# Fitting a nanobody to the strands and helix of a DUF4156 protein

The chemical problem here is a mixed surface. On this DUF4156 domain-containing protein from Polynucleobacter, strands and a neighbouring helix place greasy, polar and charged side chains close together. A binder has to cover the hydrocarbon without leaving polar groups buried and unpaired. The structures and effects on binding below all come from computation, so treat them as plausible estimates and not measurements.

Target: MKMVSHYLVVFLGLMLAACSTPVSQFGVYRQSDGTVGVHAPKDAKENEAQEVALEECKKEGKRTATILESRKTVNDRFPLTYIYLCR

Starting nanobody: QVQLVESGGGLVQAGGSLRLSCAASGFTSDNAVMHWYRQAPGKEREWVAAIALDIGITHYADSVKGRFTISRDNAKNTVYLQMNSLKPEDTAVYYCNVTEYYGGGRQLYYWGQGTQVTVSS

Predicted complex (target, then binder):
Amino acid sequence: MKMVSHYLVVFLGLMLAACSTPVSQFGVYRQSDGTVGVHAPKDAKENEAQEVALEECKKEGKRTATILESRKTVNDRFPLTYIYLCR
Amino acid sequence: QVQLVESGGGLVQAGGSLRLSCAASGFTSDNAVMHWYRQAPGKEREWVAAIALDIGITHYADSVKGRFTISRDNAKNTVYLQMNSLKPEDTAVYYCNVTEYYGGGRQLYYWGQGTQVTVSS
Repeated sequence: MKMVSHYLVVFLGLMLAACSTPVSQFGVYRQSDGTVGVHAPKDAKENEAQEVALEECKKEGKRTATILESRKTVNDRFPLTYIYLCR
Repeated sequence: QVQLVESGGGLVQAGGSLRLSCAASGFTSDNAVMHWYRQAPGKEREWVAAIALDIGITHYADSVKGRFTISRDNAKNTVYLQMNSLKPEDTAVYYCNVTEYYGGGRQLYYWGQGTQVTVSS
């Protein structure tokens, strides 16, 4: 019983740690050409950044966010920056 | 089914020029983004340039700005990469990529087989 409980706790904890990055941890900005930039925190997945960009695109009445650029940075807090095209 | 075929690679002296082509066969969405990537021996694949097919917005990696130009011919379903002022560090296999919005926070990626560019000093 204790060994089963131990495995379930470890398994559940690992799945929670791997699932998502809170939206509040991303930086988001609009550019003058209508694109949306997203500063992604360490270990964030690209599809999580794309969802952040999509919500920003919706504020401008757009329906989609398609990746235009992916760039490595020297910033340890935001090692990747993505640029999305809103449509 | 979308297929991408790169062409135009070859051997060129430093300072020279090449034009790569990426011909798409099959249907590509009007709102797709076409990319060029490259991979040098022993290095990770790196992004080079992008063009949004419907509106023509272009973006470039800093290492190629001012030297490379991405363009499109939508009637031929073809994207070009004009590479000028080539340097030995531009030596790589160049890959064409199409990225489309899939929905639900996901994107679809289609890759070509690559074309070799070799720049000799």

Numbering is sequential along each chain and follows no antibody scheme. Mutations are always in the binder, and each mutant is built on the baseline, the best design so far. The starting nanobody has no reliably predicted binding position.

## The loops facing the target's strands

When N31D/T99I/Y101N is introduced, the predicted complex is far tighter. A defined pose appears: in CDR1, D31 rests against target R87 and hydrogen-bonds to it through the backbone. In CDR3, I99 covers target T66, while N101 hydrogen-bonds to that threonine and touches target T64. Threonine has both a methyl and a hydroxyl, so this greasy and polar pairing plausibly suits it, though no one mutation can take the credit. All three carry forward.

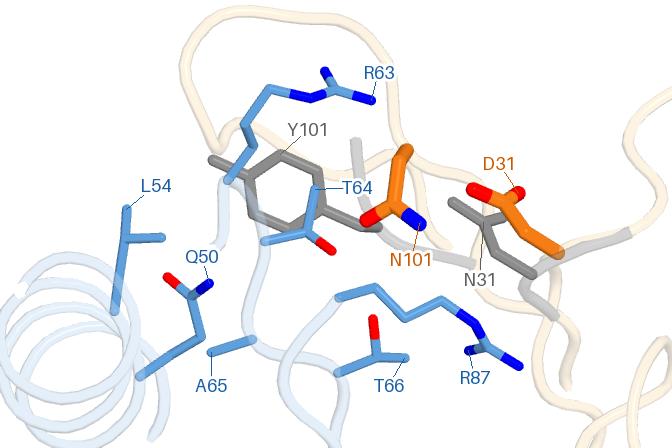
Y101N and N31D near target T64, T66 and R87, with old side chains gray, new ones orange and target residues blue. These views use one predicted model apiece and draw its polar contacts as dashes; the text follows the consensus of the predictions, so the two can differ.

With A52L in CDR2, the binder is predicted to hold the target far less firmly. The alanine only grazes target L85 and R87. Leucine reaches target L68 and L85, but binder A50 loses its contact with L68, so the added bulk may simply displace existing packing. The baseline stands.

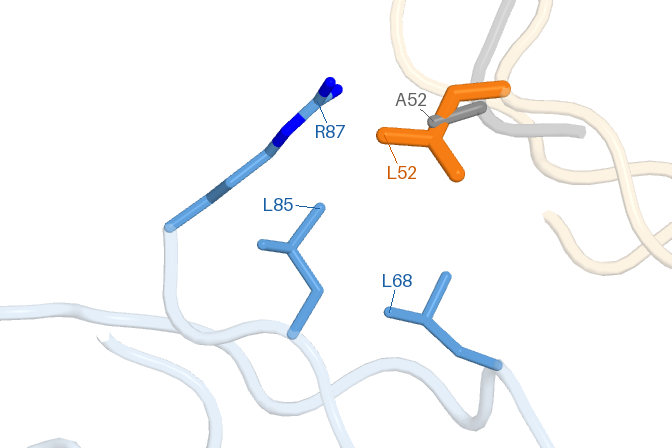
A52L beside target L68, L85 and R87.

D54E/I99L/G105E sends predicted binding sharply down, and no dependable pose remains. In the baseline, D54 in CDR2 forms a salt bridge with target R87, I99 sits on target T66, and G105 in CDR3 skims target Q50, L54 and R63. Even conservative swaps alter reach and branching, but the cause can't be singled out.

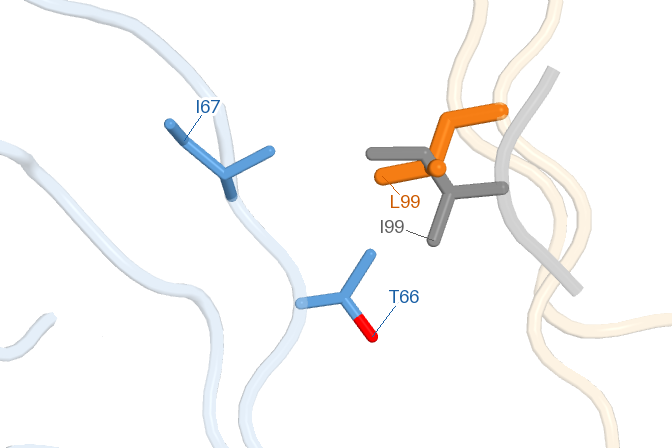
I99L beside target T66 and I67.

## CDR3 and the target's helix

G103D/Y109K is a predicted improvement on the baseline. Y109 hardly reaches target E46 on the helix, whereas K109 forms a salt bridge with it. Position 103 has no stable contact before or after, and binder Q107 gives up a hydrogen bond to target T66. The new charge pair is the likeliest explanation, though it isn't tested alone. Both mutations join the baseline.

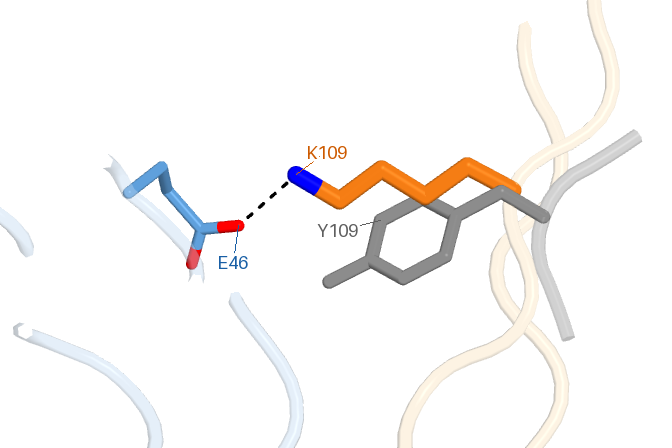
Y109K next to target E46.

For I55G/H59K/Q107R, the computed affinity declines steeply. In CDR2, G55 loses isoleucine's faint contact with target L85. K59 pairs with target D33 and still touches target E69, but drops histidine's hydrogen bond there and its packing on target L68. R107 bridges to target E46 but loses glutamine's bond to the target I67 backbone. The pose moves and binder K109 loses its salt bridge, so the new charge pairs come with losses elsewhere.

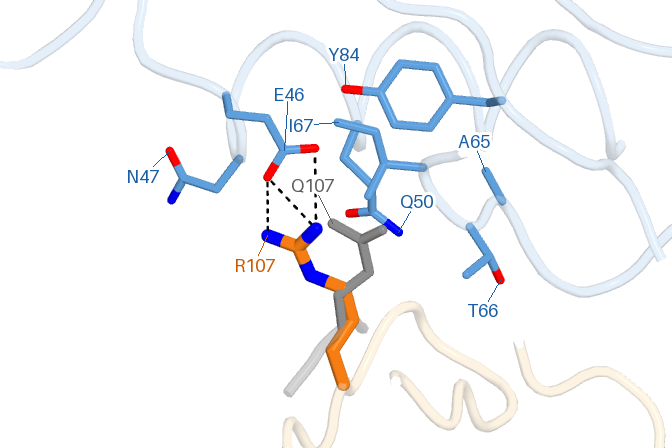
Q107R among target E46, Q50, T66 and I67.

## The patch around target L68

When A50K is introduced in CDR2, the modelled complex is far weaker, with no settled pose. A50 lies against target L68, and a long, charged side chain probably has neither room nor a partner there.

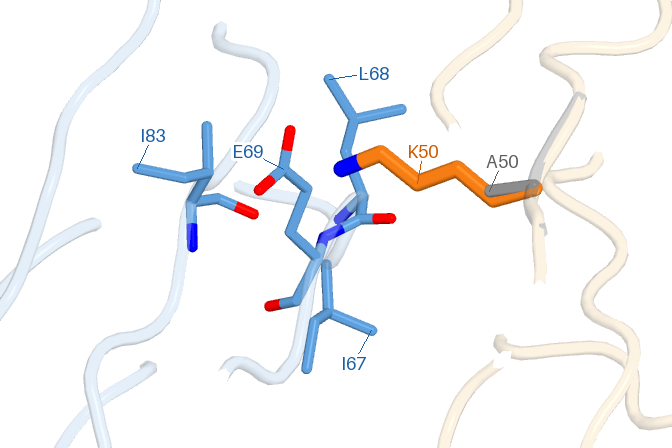
A50K, laid onto the earlier design's pose, near target I67, L68 and E69.

With H35V/G105R, the predicted hold is much looser. H35 in CDR1 packs against target I67 and L68 and hydrogen-bonds to the I67 backbone; valine keeps only the L68 contact. R105 retains glycine's backbone bond to target Q50, touches target L54 and pairs with target E51, but approaches the like-charged target K58. The binder shifts, pulling its A50 and H59 off target L68. Either mutation could be responsible.

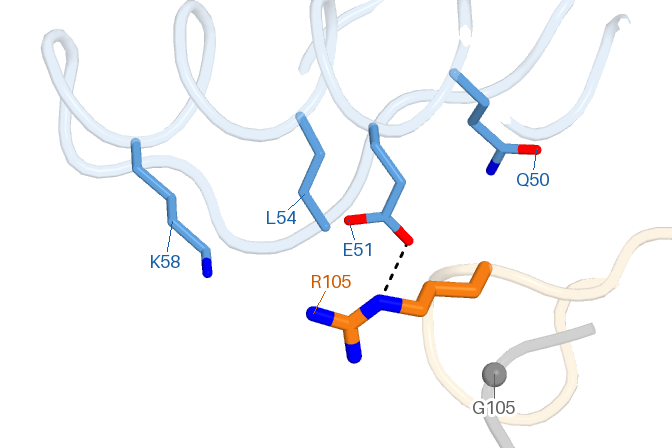
G105R near target Q50, E51, L54 and K58, with the old binder laid onto the new pose.

Predicted binding also drops heavily for D31N/V33P, which has no trustworthy pose. These CDR1 positions previously lean on target R87 and T66, respectively. Asparagine removes a negative charge near the arginine, and proline constrains the backbone, so both are suspects.

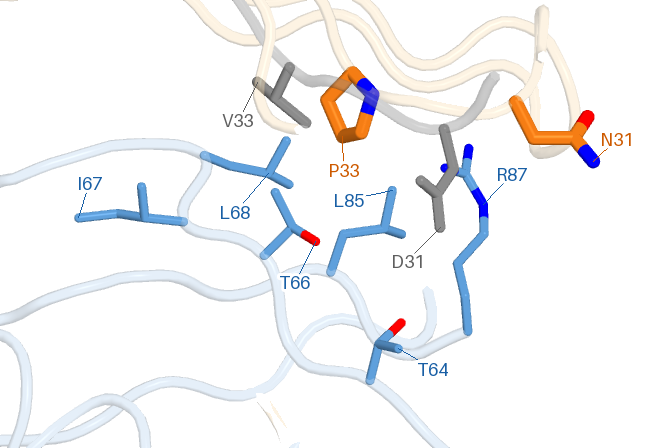
V33P and D31N near target T66 and R87.

V33P/I99V is a predicted step back from the baseline. P33 still touches target T66, so proline here doesn't necessarily abolish the pose. V99 also keeps T66 but lacks isoleucine's contact with target I67, while binder I55 gains packing on target L85. The shorter side chain at 99 may contribute to the loss.

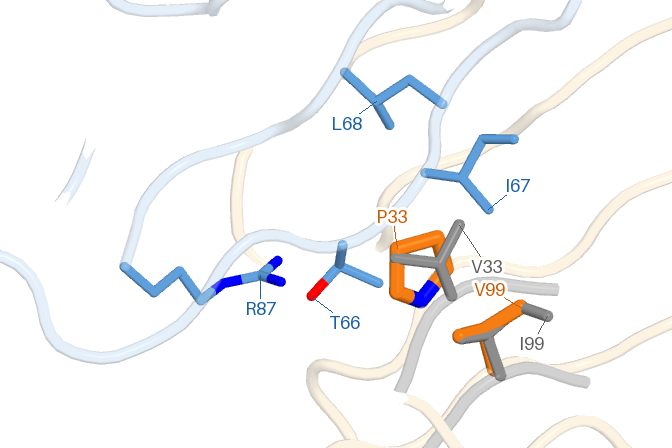
V33P and I99V beside target T66 and I67.

## CDR3 around target T66 and Q50

For I99T/N101Y/G104D, the expected affinity falls a long way. T99 loses isoleucine's packing on target T66 and I67. Y101 lies against target Q50 and T66 without asparagine's hydrogen bond, and binder Q107 comes off Q50. D104 loses glycine's slight touch on target L54. The mutant restores the starting residues at 99 and 101, which supports the idea that I99 and N101 matter as a pair.

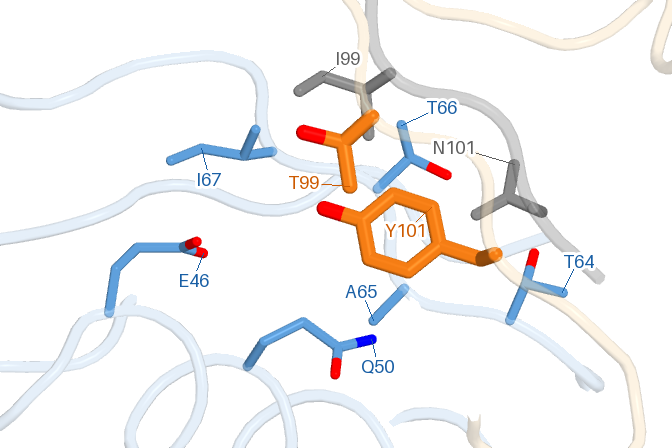
N101Y and I99T near target Q50, T66 and I67.

When A52L/Y102F/G104D is introduced, the predicted complex is about as tight as before. L52 again reaches target L68 and L85 as binder A50 loses L68. F102 now brushes target T64, and D104 brushes target R63 instead of L54. Binder Q107 leaves target Q50, but salt bridges form from binder D31 to target R87 and from binder E46 to target K72. These may offset the losses, so the cost of L52 seems to depend on context. The baseline is unchanged.

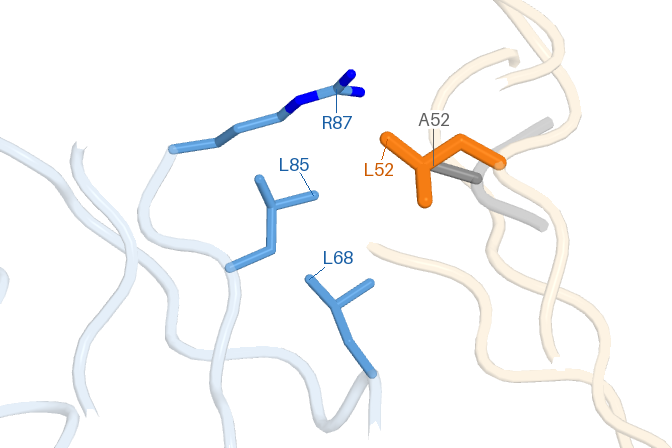
A52L near target L68, L85 and R87.

With Q107R alone, the binder is modelled to grip far less firmly. Arginine keeps the packing on target Q50 and turns the hydrogen bond with target E46 into a salt bridge, but again the bond to the target I67 backbone disappears. New links from binder D31 to target T64 and binder D103 to target R63 don't make up for it. Glutamine's amide probably fits between helix and strand in a way arginine can't.

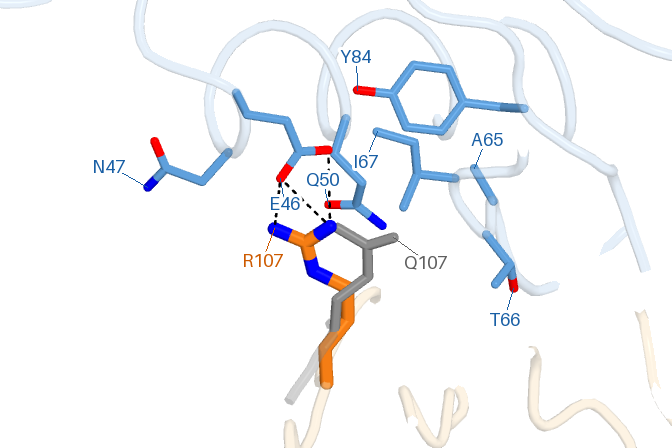
Q107R between target E46, Q50 and I67.

## CDR1, CDR2 and their surroundings

M34V in CDR1 sends predicted binding up. Neither residue makes a lasting target contact, although framework E44 gains a salt bridge with target K72. This position usually points into a nanobody's core, so an indirect effect on the loop is possible, but the contacts don't really explain the gain. V34 enters the baseline.

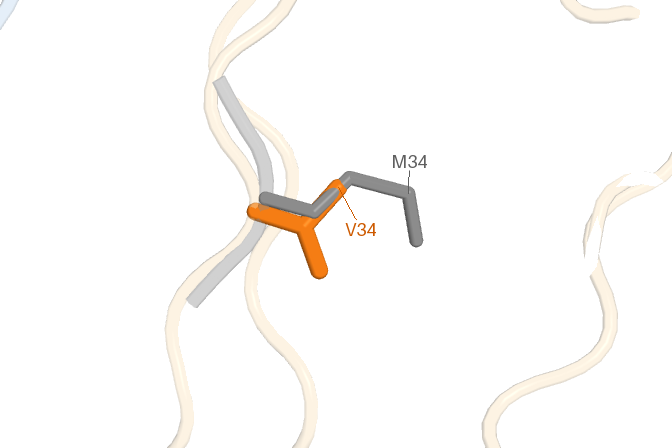
M34V, with no target residue close enough to draw.

D31Y/G105R is a computed regression from that baseline. Y31 keeps both the packing and the backbone bond to target R87. R105 touches target L54, loses the bond to target Q50 and again nears target K58, where repulsion may hurt. Binder N101 also switches its hydrogen bond from target T66 to the target A65 backbone.

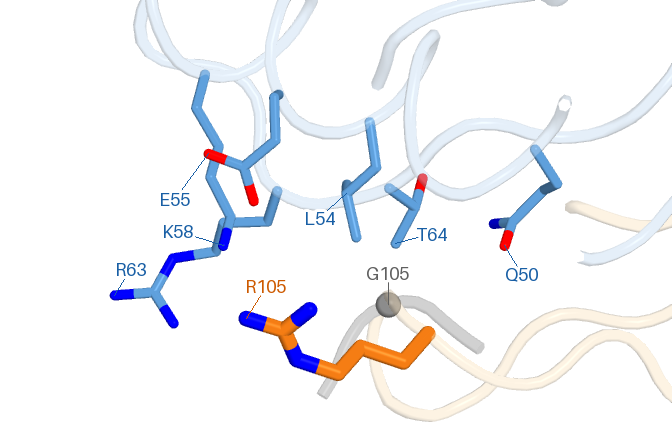
G105R near target Q50, L54 and K58.

For H35K/H59Y, the predicted affinity falls steeply and the pose becomes uncertain. The histidines both pack on target L68, with H35 bonding to the target I67 backbone and H59 to target E69. Lysine and tyrosine may be unable to match that compact geometry, though their effects aren't separated.

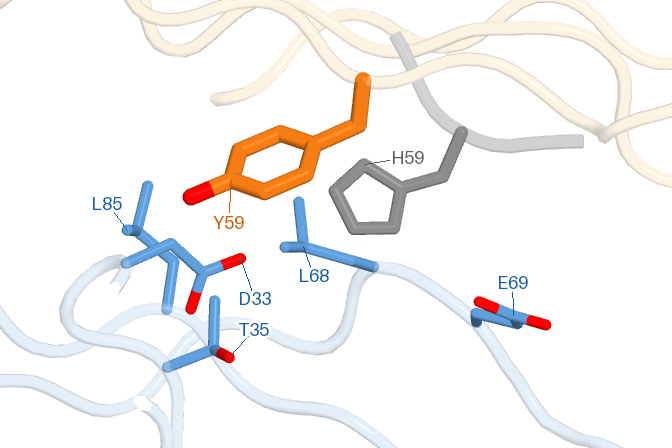
H59Y near target D33, L68 and E69.

When A50I/D54N/G104A is introduced, the computed complex is much weaker, again without a reliable pose. Isoleucine adds bulk where A50 meets target L68, N54 lacks the charge that pairs D54 with target R87, and A104 stiffens the loop near target L54. Crowding at 50 would fit the A50K result, but the other mutations could contribute.

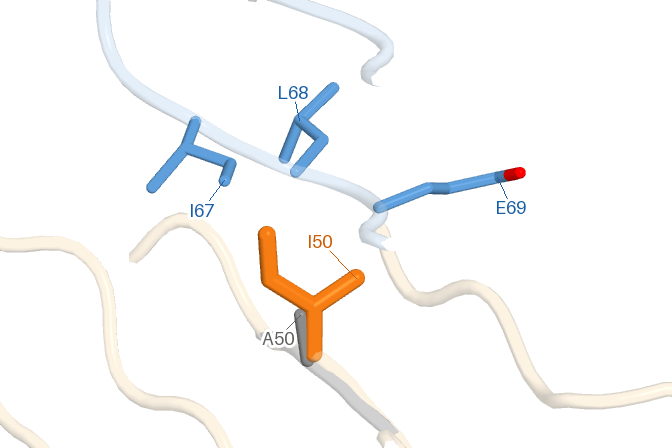
A50I, laid onto the earlier design's pose, beside target I67, L68 and E69.

With V33W, the predicted hold is far weaker and no clear pose emerges. Valine sits against target T66, and the indole is probably too large for that space.

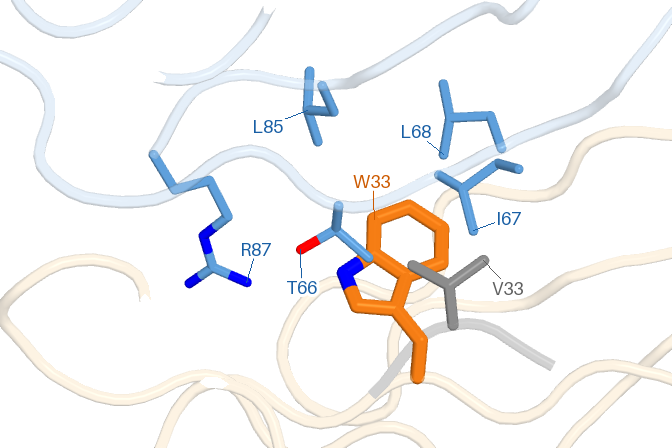
V33W near target T66, I67, L68, L85 and R87.

## The interface as a whole

The best design is the M34V mutant, which carries N31D/M34V/T99I/Y101N/G103D/Y109K. It has a confidently modelled interface and is predicted to bind far better than the start.

Final nanobody: QVQLVESGGGLVQAGGSLRLSCAASGFTSDDAVVHWYRQAPGKEREWVAAIALDIGITHYADSVKGRFTISRDNAKNTVYLQMNSLKPEDTAVYYCNVIENYDGGRQLKYWGQGTQVTVSS

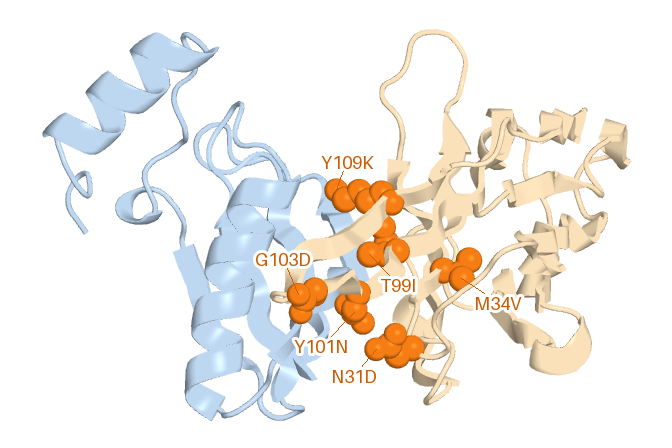
The final complex, with the target pale blue, the binder pale orange and side chains that differ from the start as orange spheres.

The predictions favor a close fit along target T64 to E69. On the binder, that means small A50 and V33, hydrophobic I99, and hydrogen bonds from H35, H59, N101 and Q107. The bonds from H35 and Q107 to the target I67 backbone look especially worth keeping, as does V34 behind the interface.

Around that centre, the favored design pairs charges: binder D54 with target R87, K109 with target E46, E44 with target K72, and D62 with target R71. The predictions argue against bulk at binder positions 33 and 50, against arginine at 107 and probably at 105, and against trading a well-placed hydrogen bond for an extra salt bridge.